The target is a RAB6-interacting golgin from Capsicum, or possibly one domain of it: MDGLGEQNTALQMKPRSMVEEEVPAGEVAAQAQREIERLLQDNQKERAVLADRYKKKIDFLEEEIERLTDRGASDRLIEKKEREIFALIADYNRRVAPLLKR

The starting binder is a nanobody: EVQLVESGGGVVQPGGSLRLSCAASGFTLSSYSMYWYRQAAGIERELIASILRSGTGYYVKSVKGRFTISRDNSENTMYLQMNSLRAEDTGLYYCAKYPADPRPDPSSSGLGFGYWGQGTLVTVSS

Numbering runs sequentially along each chain, not by an antibody scheme. Every structure here, and every gain, loss or tie, is computed rather than measured.

The site is helical. The target's hydrophobic Phe86 and Ile89 meet binder residues Tyr35, Tyr37, Leu47, Ser50 and Tyr58. Nearby, the target's acidic Glu82 meets the binder's Ser33, Leu52 and Arg53, while the CDR3 loop lies against target residues Lys55, Ile58 and Glu62. Each mutant is made from the best design so far, the incumbent, and all mutations are in the binder.

## Mutant 1

When serine 50 to threonine, tyrosine 58 to aspartate and tyrosine 98 to asparagine are introduced, predicted binding holds about steady. Thr50 and Asp58 still touch the target's Phe86, and Asp58 gains a salt bridge to its Arg83. Position 98 loses its packing and the pose shifts. Gain and loss may cancel, and the incumbent stays.

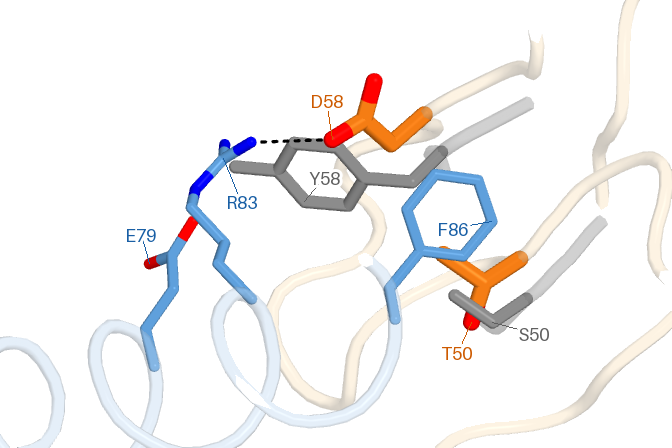
Tyrosine 58 to aspartate and serine 50 to threonine near target Arg83 and Phe86, with old side chains gray, new ones orange and target residues blue. The close-ups each come from a single predicted structure, whose polar contacts are dashed; the text follows the consensus of the predictions, so the two can differ.

## Mutant 2

Serine 33 to aspartate, arginine 53 to glycine and tyrosine 58 to isoleucine greatly weaken predicted binding. No reliable pose emerges. Plausibly the target's Glu82 repels Asp33, while glycine cannot replace Arg53's hydrogen bond to target Thr69.

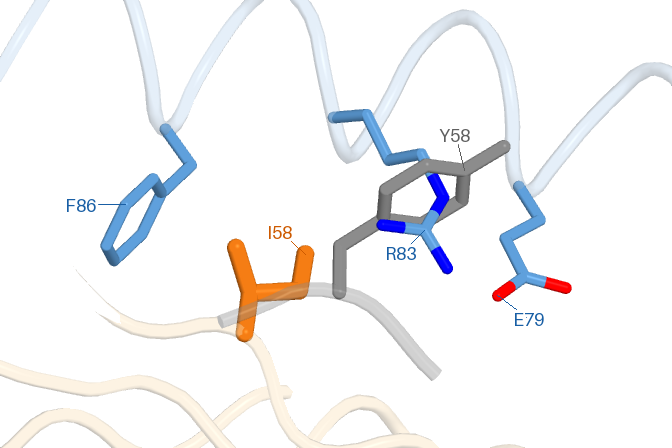
Tyrosine 58 to isoleucine beside target Glu79, Arg83 and Phe86.

## Mutant 3

Within the binder, changing serine 50 to lysine, tyrosine 98 to aspartate and proline 104 to aspartate sharply decreases modelled affinity. The pose is uncertain, but Lys50 would bring charge against the target's hydrophobic Phe86, and Asp98 would face its like-charged Glu62.

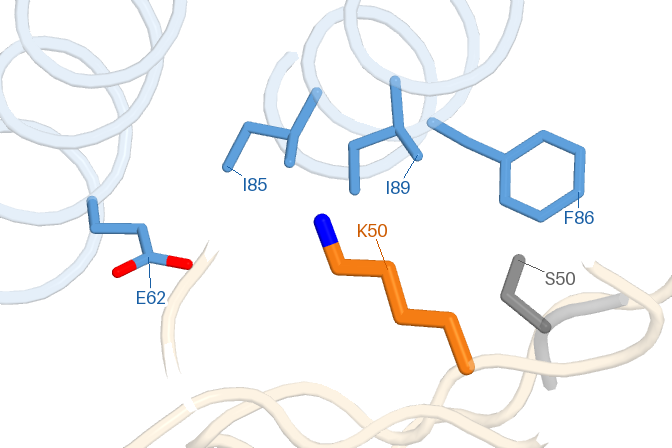
Serine 50 to lysine near target Ile85, Phe86 and Ile89.

## Mutant 4

If serine 33 to phenylalanine, tyrosine 59 to methionine and leucine 111 to histidine are combined, the binder is expected to bind worse. Phe33 rests on the target's Glu82 without serine's hydrogen bond, and His111 gives up leucine's packing on target Ala51, Lys55 and Tyr92. The pose shifts, and either loss could be responsible.

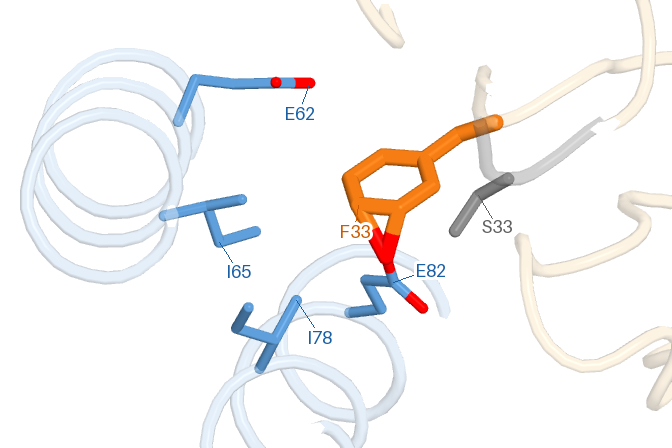
Serine 33 to phenylalanine near target Ile65, Ile78 and Glu82.

## Mutant 5

The computed verdict on tyrosine 35 to arginine, serine 108 to tryptophan and leucine 111 to glutamate is much reduced binding. The binder cannot be placed reliably, perhaps because charges replace side chains that packed against the target's Ile89 and Tyr92.

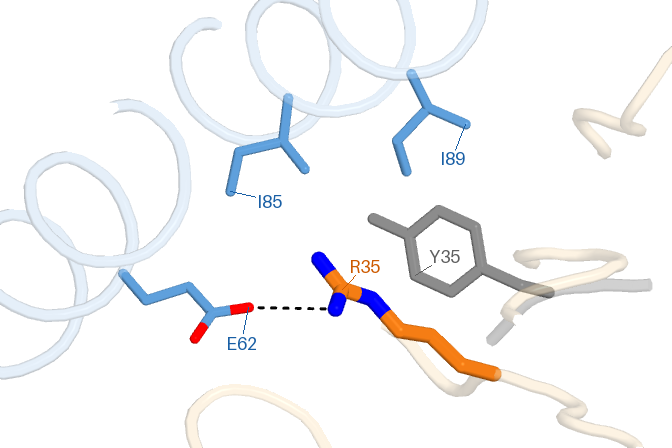
Tyrosine 35 to arginine near target Glu62, Ile85 and Ile89.

## Mutant 6

When leucine 52 to phenylalanine, tyrosine 58 to arginine and arginine 103 to tyrosine enter the incumbent, predicted binding declines. Arg58 may be repelled by the target's Arg83, though there is no dependable pose to confirm this.

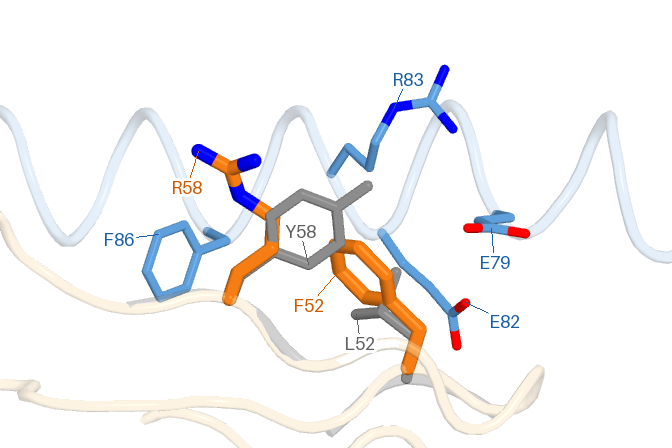
Tyrosine 58 to arginine and leucine 52 to phenylalanine, overlaid on the incumbent's pose near target Glu82, Arg83 and Phe86.

## Mutant 7

Leucine 52 to arginine, tyrosine 98 to leucine and serine 108 to tryptophan severely weaken modelled binding. Arginine looks suited to the target's Glu79 and Glu82, where Leu52 packs, yet the pose is unresolved. Charge matching alone does not explain this result.

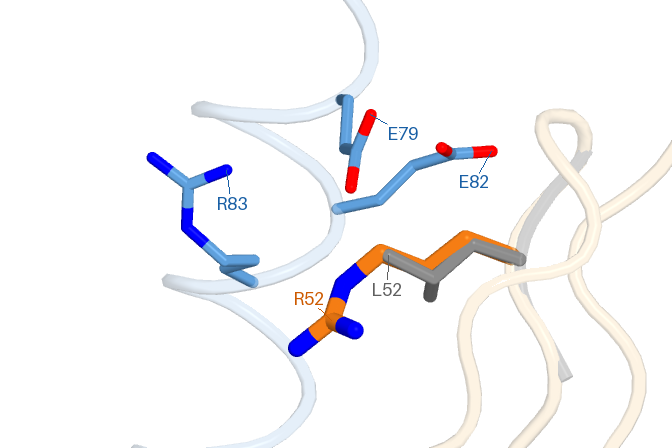
Leucine 52 to arginine, overlaid on the incumbent's pose near target Glu79, Glu82 and Arg83.

## Mutant 8

Changing arginine 53 to phenylalanine, serine 54 to threonine and glycine 110 to alanine greatly decreases predicted affinity. No trustworthy pose results. The binder's Ser54 and Gly110 only graze the target, so suspicion falls on losing Arg53's polar side chain beside target Thr69 and Glu82.

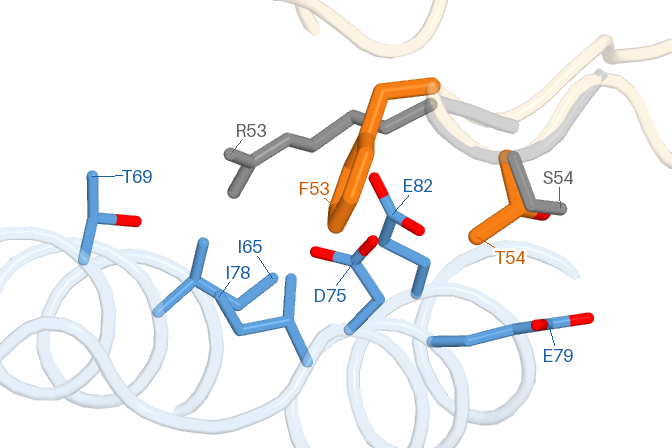
Arginine 53 to phenylalanine and serine 54 to threonine, overlaid on the incumbent's pose near target Thr69, Glu79 and Glu82.

## Mutant 9

If the mutations are serine 33 to arginine, serine 50 to leucine and proline 99 to asparagine, the binder is predicted to bind far worse. Both serines sit against the target, at its Glu82 and Phe86, so larger residues may crowd the interface, although the pose is uncertain.

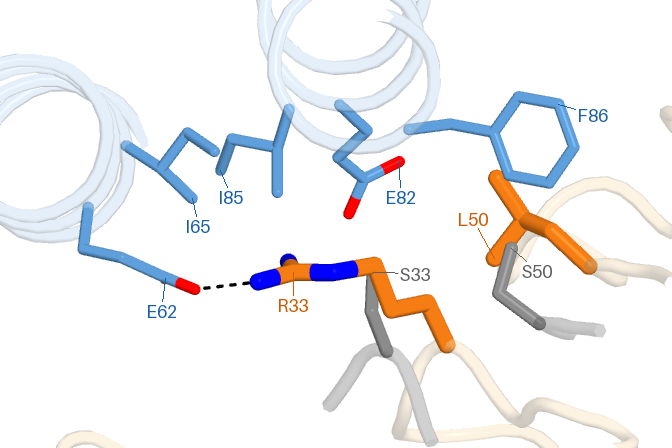
Serine 33 to arginine and serine 50 to leucine near target Glu82, Ile85 and Phe86.

## Mutant 10

The modelled verdict on arginine 53 to asparagine, threonine 56 to arginine and tyrosine 58 to glutamine is sharply reduced binding. The complex is poorly defined. Asparagine lacks arginine's reach and charge, and glutamine probably covers the target's Phe86 less well.

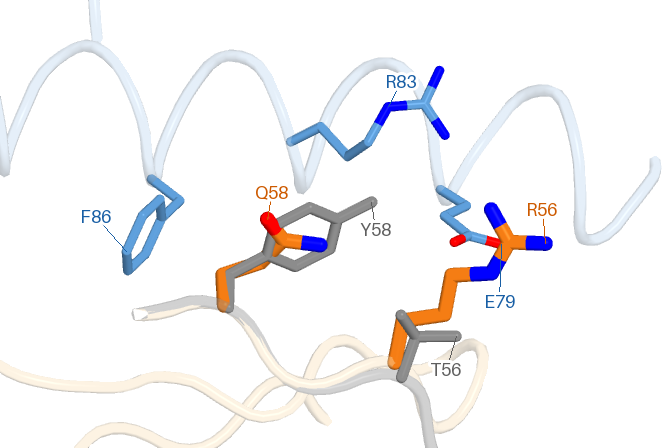
Tyrosine 58 to glutamine and threonine 56 to arginine, overlaid on the incumbent's pose near target Glu79, Arg83 and Phe86.

## Mutant 11

When arginine 53 to serine, proline 99 to asparagine and aspartate 105 to asparagine are introduced, computed binding declines steeply. No credible pose appears. Ser53 is probably too short to reach the target's Thr69, and losing proline may loosen CDR3 beside target Glu62.

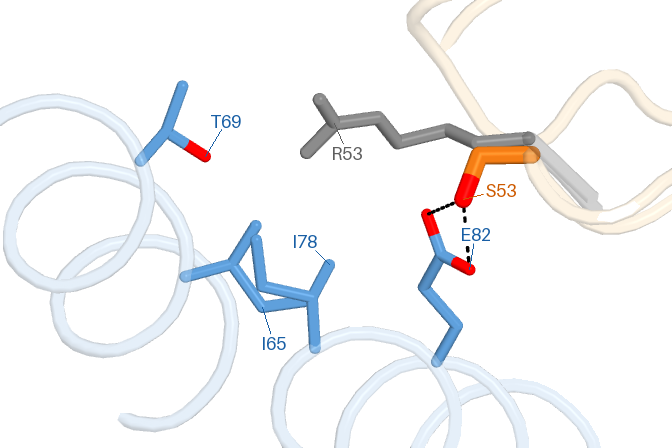
Arginine 53 to serine near target Thr69, Ile78 and Glu82.

## Mutant 12

Tyrosine 35 to leucine, leucine 52 to arginine and tyrosine 98 to asparagine greatly weaken predicted binding. The pose is unreliable. Because mutant 1 tolerates Asn98, disturbed packing at binder positions 35 and 52 is the likelier cause.

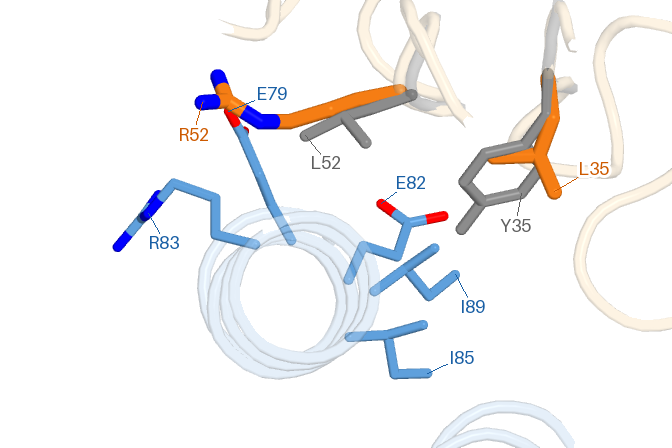
Leucine 52 to arginine and tyrosine 35 to leucine, overlaid on the incumbent's pose near target Glu79, Glu82 and Ile89.

## Mutant 13

Within the binder, changing tyrosine 58 to leucine, alanine 100 to arginine and serine 109 to proline greatly increases predicted affinity. Where alanine made no lasting contact, Arg100 lies against the target's Glu62 and forms a salt bridge with its Glu66. Leu58 preserves the packing on target Arg83 and Phe86, while Pro109 has no stable partner. The binder's Tyr98 gains a hydrogen bond to target Asp59, and its Pro99 leaves target Glu62.

A long, positive side chain reaching an acidic patch is an attractive explanation, but no mutant isolates it. All three mutations carry forward in the new incumbent.

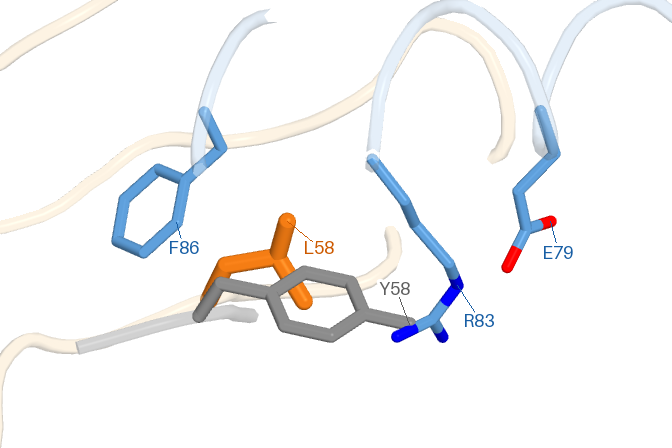
Tyrosine 58 to leucine beside target Glu79, Arg83 and Phe86.

## Mutant 14

If proline 99 to serine, aspartate 101 to glycine and glycine 112 to tyrosine are added, the binder is expected to bind better. These positions previously made little or no contact. Now Ser99 and Gly101 form backbone hydrogen bonds to the target's Lys55, and Gly101 also to its Asp59. The binder's Tyr112, Tyr98 and Arg103 pack around that lysine.

Removing aspartate may relieve repulsion from target Asp59, and a more flexible backbone may let the loop settle closer. This mutant becomes the incumbent.

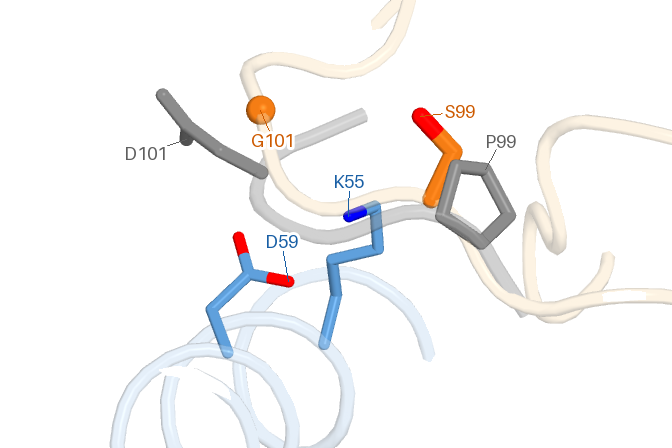
Aspartate 101 to glycine and proline 99 to serine beside target Lys55 and Asp59.

## Mutant 15

The predicted verdict on serine 50 to tryptophan, tyrosine 98 to phenylalanine and arginine 100 to lysine is much reduced binding. Phe98, lacking the hydroxyl, loses the hydrogen bonds to target Lys55 and Asp59, although Lys100 forms salt bridges with target Glu63 and Glu66. Trp50 touches more of the helix but may displace its neighbours: the binder's Tyr35 leaves target Ile89, and its Leu47 loses a backbone hydrogen bond to target Asn93.

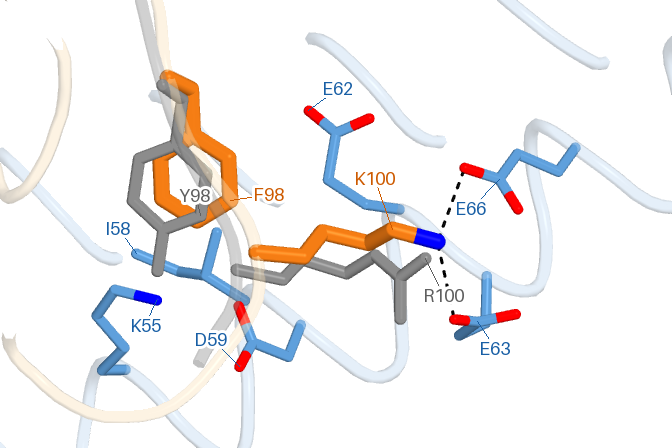
Arginine 100 to lysine and tyrosine 98 to phenylalanine near target Lys55, Asp59 and Glu66, with the incumbent overlaid on the new pose.

## Mutant 16

When serine 50 to leucine, leucine 52 to histidine and glycine 101 to tyrosine enter the incumbent, modelled binding falls sharply. Leu50 and His52 retain the earlier packing, and His52 adds a hydrogen bond to target Glu82. However, Tyr101 loses glycine's backbone bonds to target Lys55 and Asp59, and the binder's Tyr98 stops hydrogen bonding to that lysine. The loop's close fit may depend on glycine.

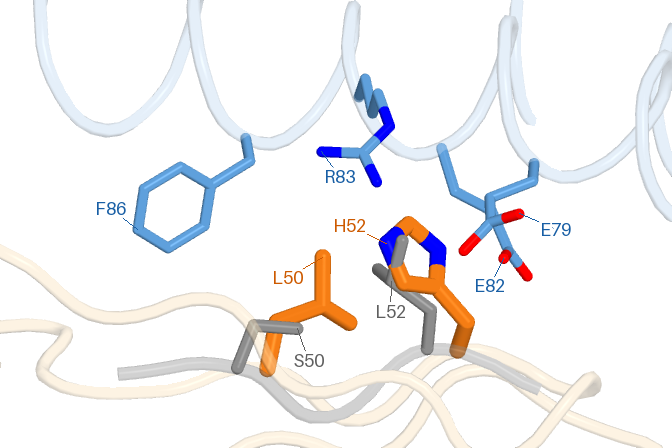
Leucine 52 to histidine and serine 50 to leucine near target Glu79, Glu82 and Phe86.

## Mutant 17

Threonine 56 to valine, tyrosine 98 to lysine and tyrosine 112 to leucine weaken computed binding. Position 56 remains peripheral, Lys98 only brushes the target, and Leu112 loses the packing on target Lys55. The pose shifts and the binder's Glu44 loses its salt bridge to target Arg47, suggesting that the tyrosines help seat this version of the binder.

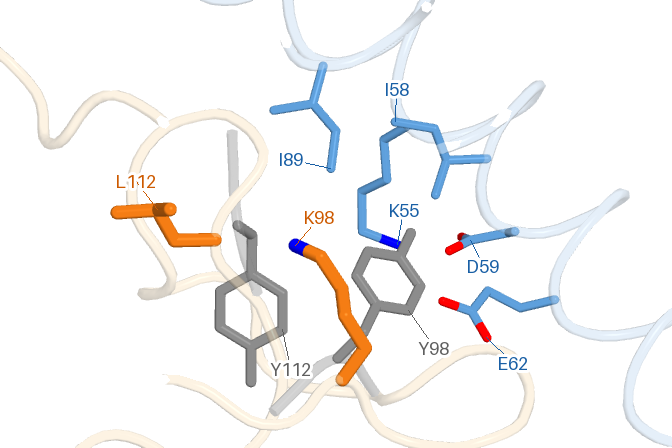
Tyrosine 98 to lysine and tyrosine 112 to leucine near target Lys55, Asp59 and Glu62.

## What the predictions favor

The best design is mutant 14, which includes the mutations of mutant 13 and is predicted to bind far better than the start: EVQLVESGGGVVQPGGSLRLSCAASGFTLSSYSMYWYRQAAGIERELIASILRSGTGLYVKSVKGRFTISRDNSENTMYLQMNSLRAEDTGLYYCAKYSRGPRPDPSSPGLYFGYWGQGTLVTVSS

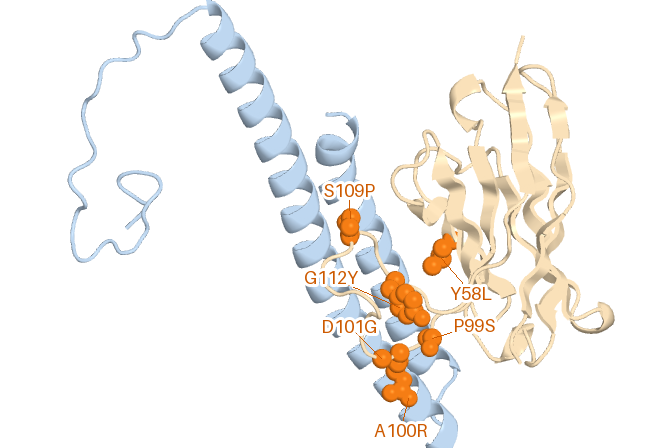
The final complex, with the target pale blue, the binder pale orange and side chains that differ from the start as orange spheres.

Because mutations come in groups, preferences at single positions are inferences. In CDR3, the predictions favor a long, positive residue at 100 facing the target's Glu62, Glu63 and Glu66. Around target Lys55 and Asp59, they favor Tyr98 for its ring and hydroxyl, Ser99 and Gly101 for close backbone contact, and an aromatic residue at 112. Hydrophobic Leu111 fits against target Tyr54, Ile58, Ile89 and Tyr92.

Elsewhere, they favor covering the target's Phe86 and Ile89 with binder Tyr35, Leu47, Leu58 and a small residue at 50. The binder's Ser33, Leu52 and Arg53 are best kept around target Glu82, and its Glu44 beside target Arg47. The designs predicted to fare worse suggest avoiding bulk at binder positions 33, 50 and 101, charge at 35 and 111, and replacement of Leu52 or Arg53.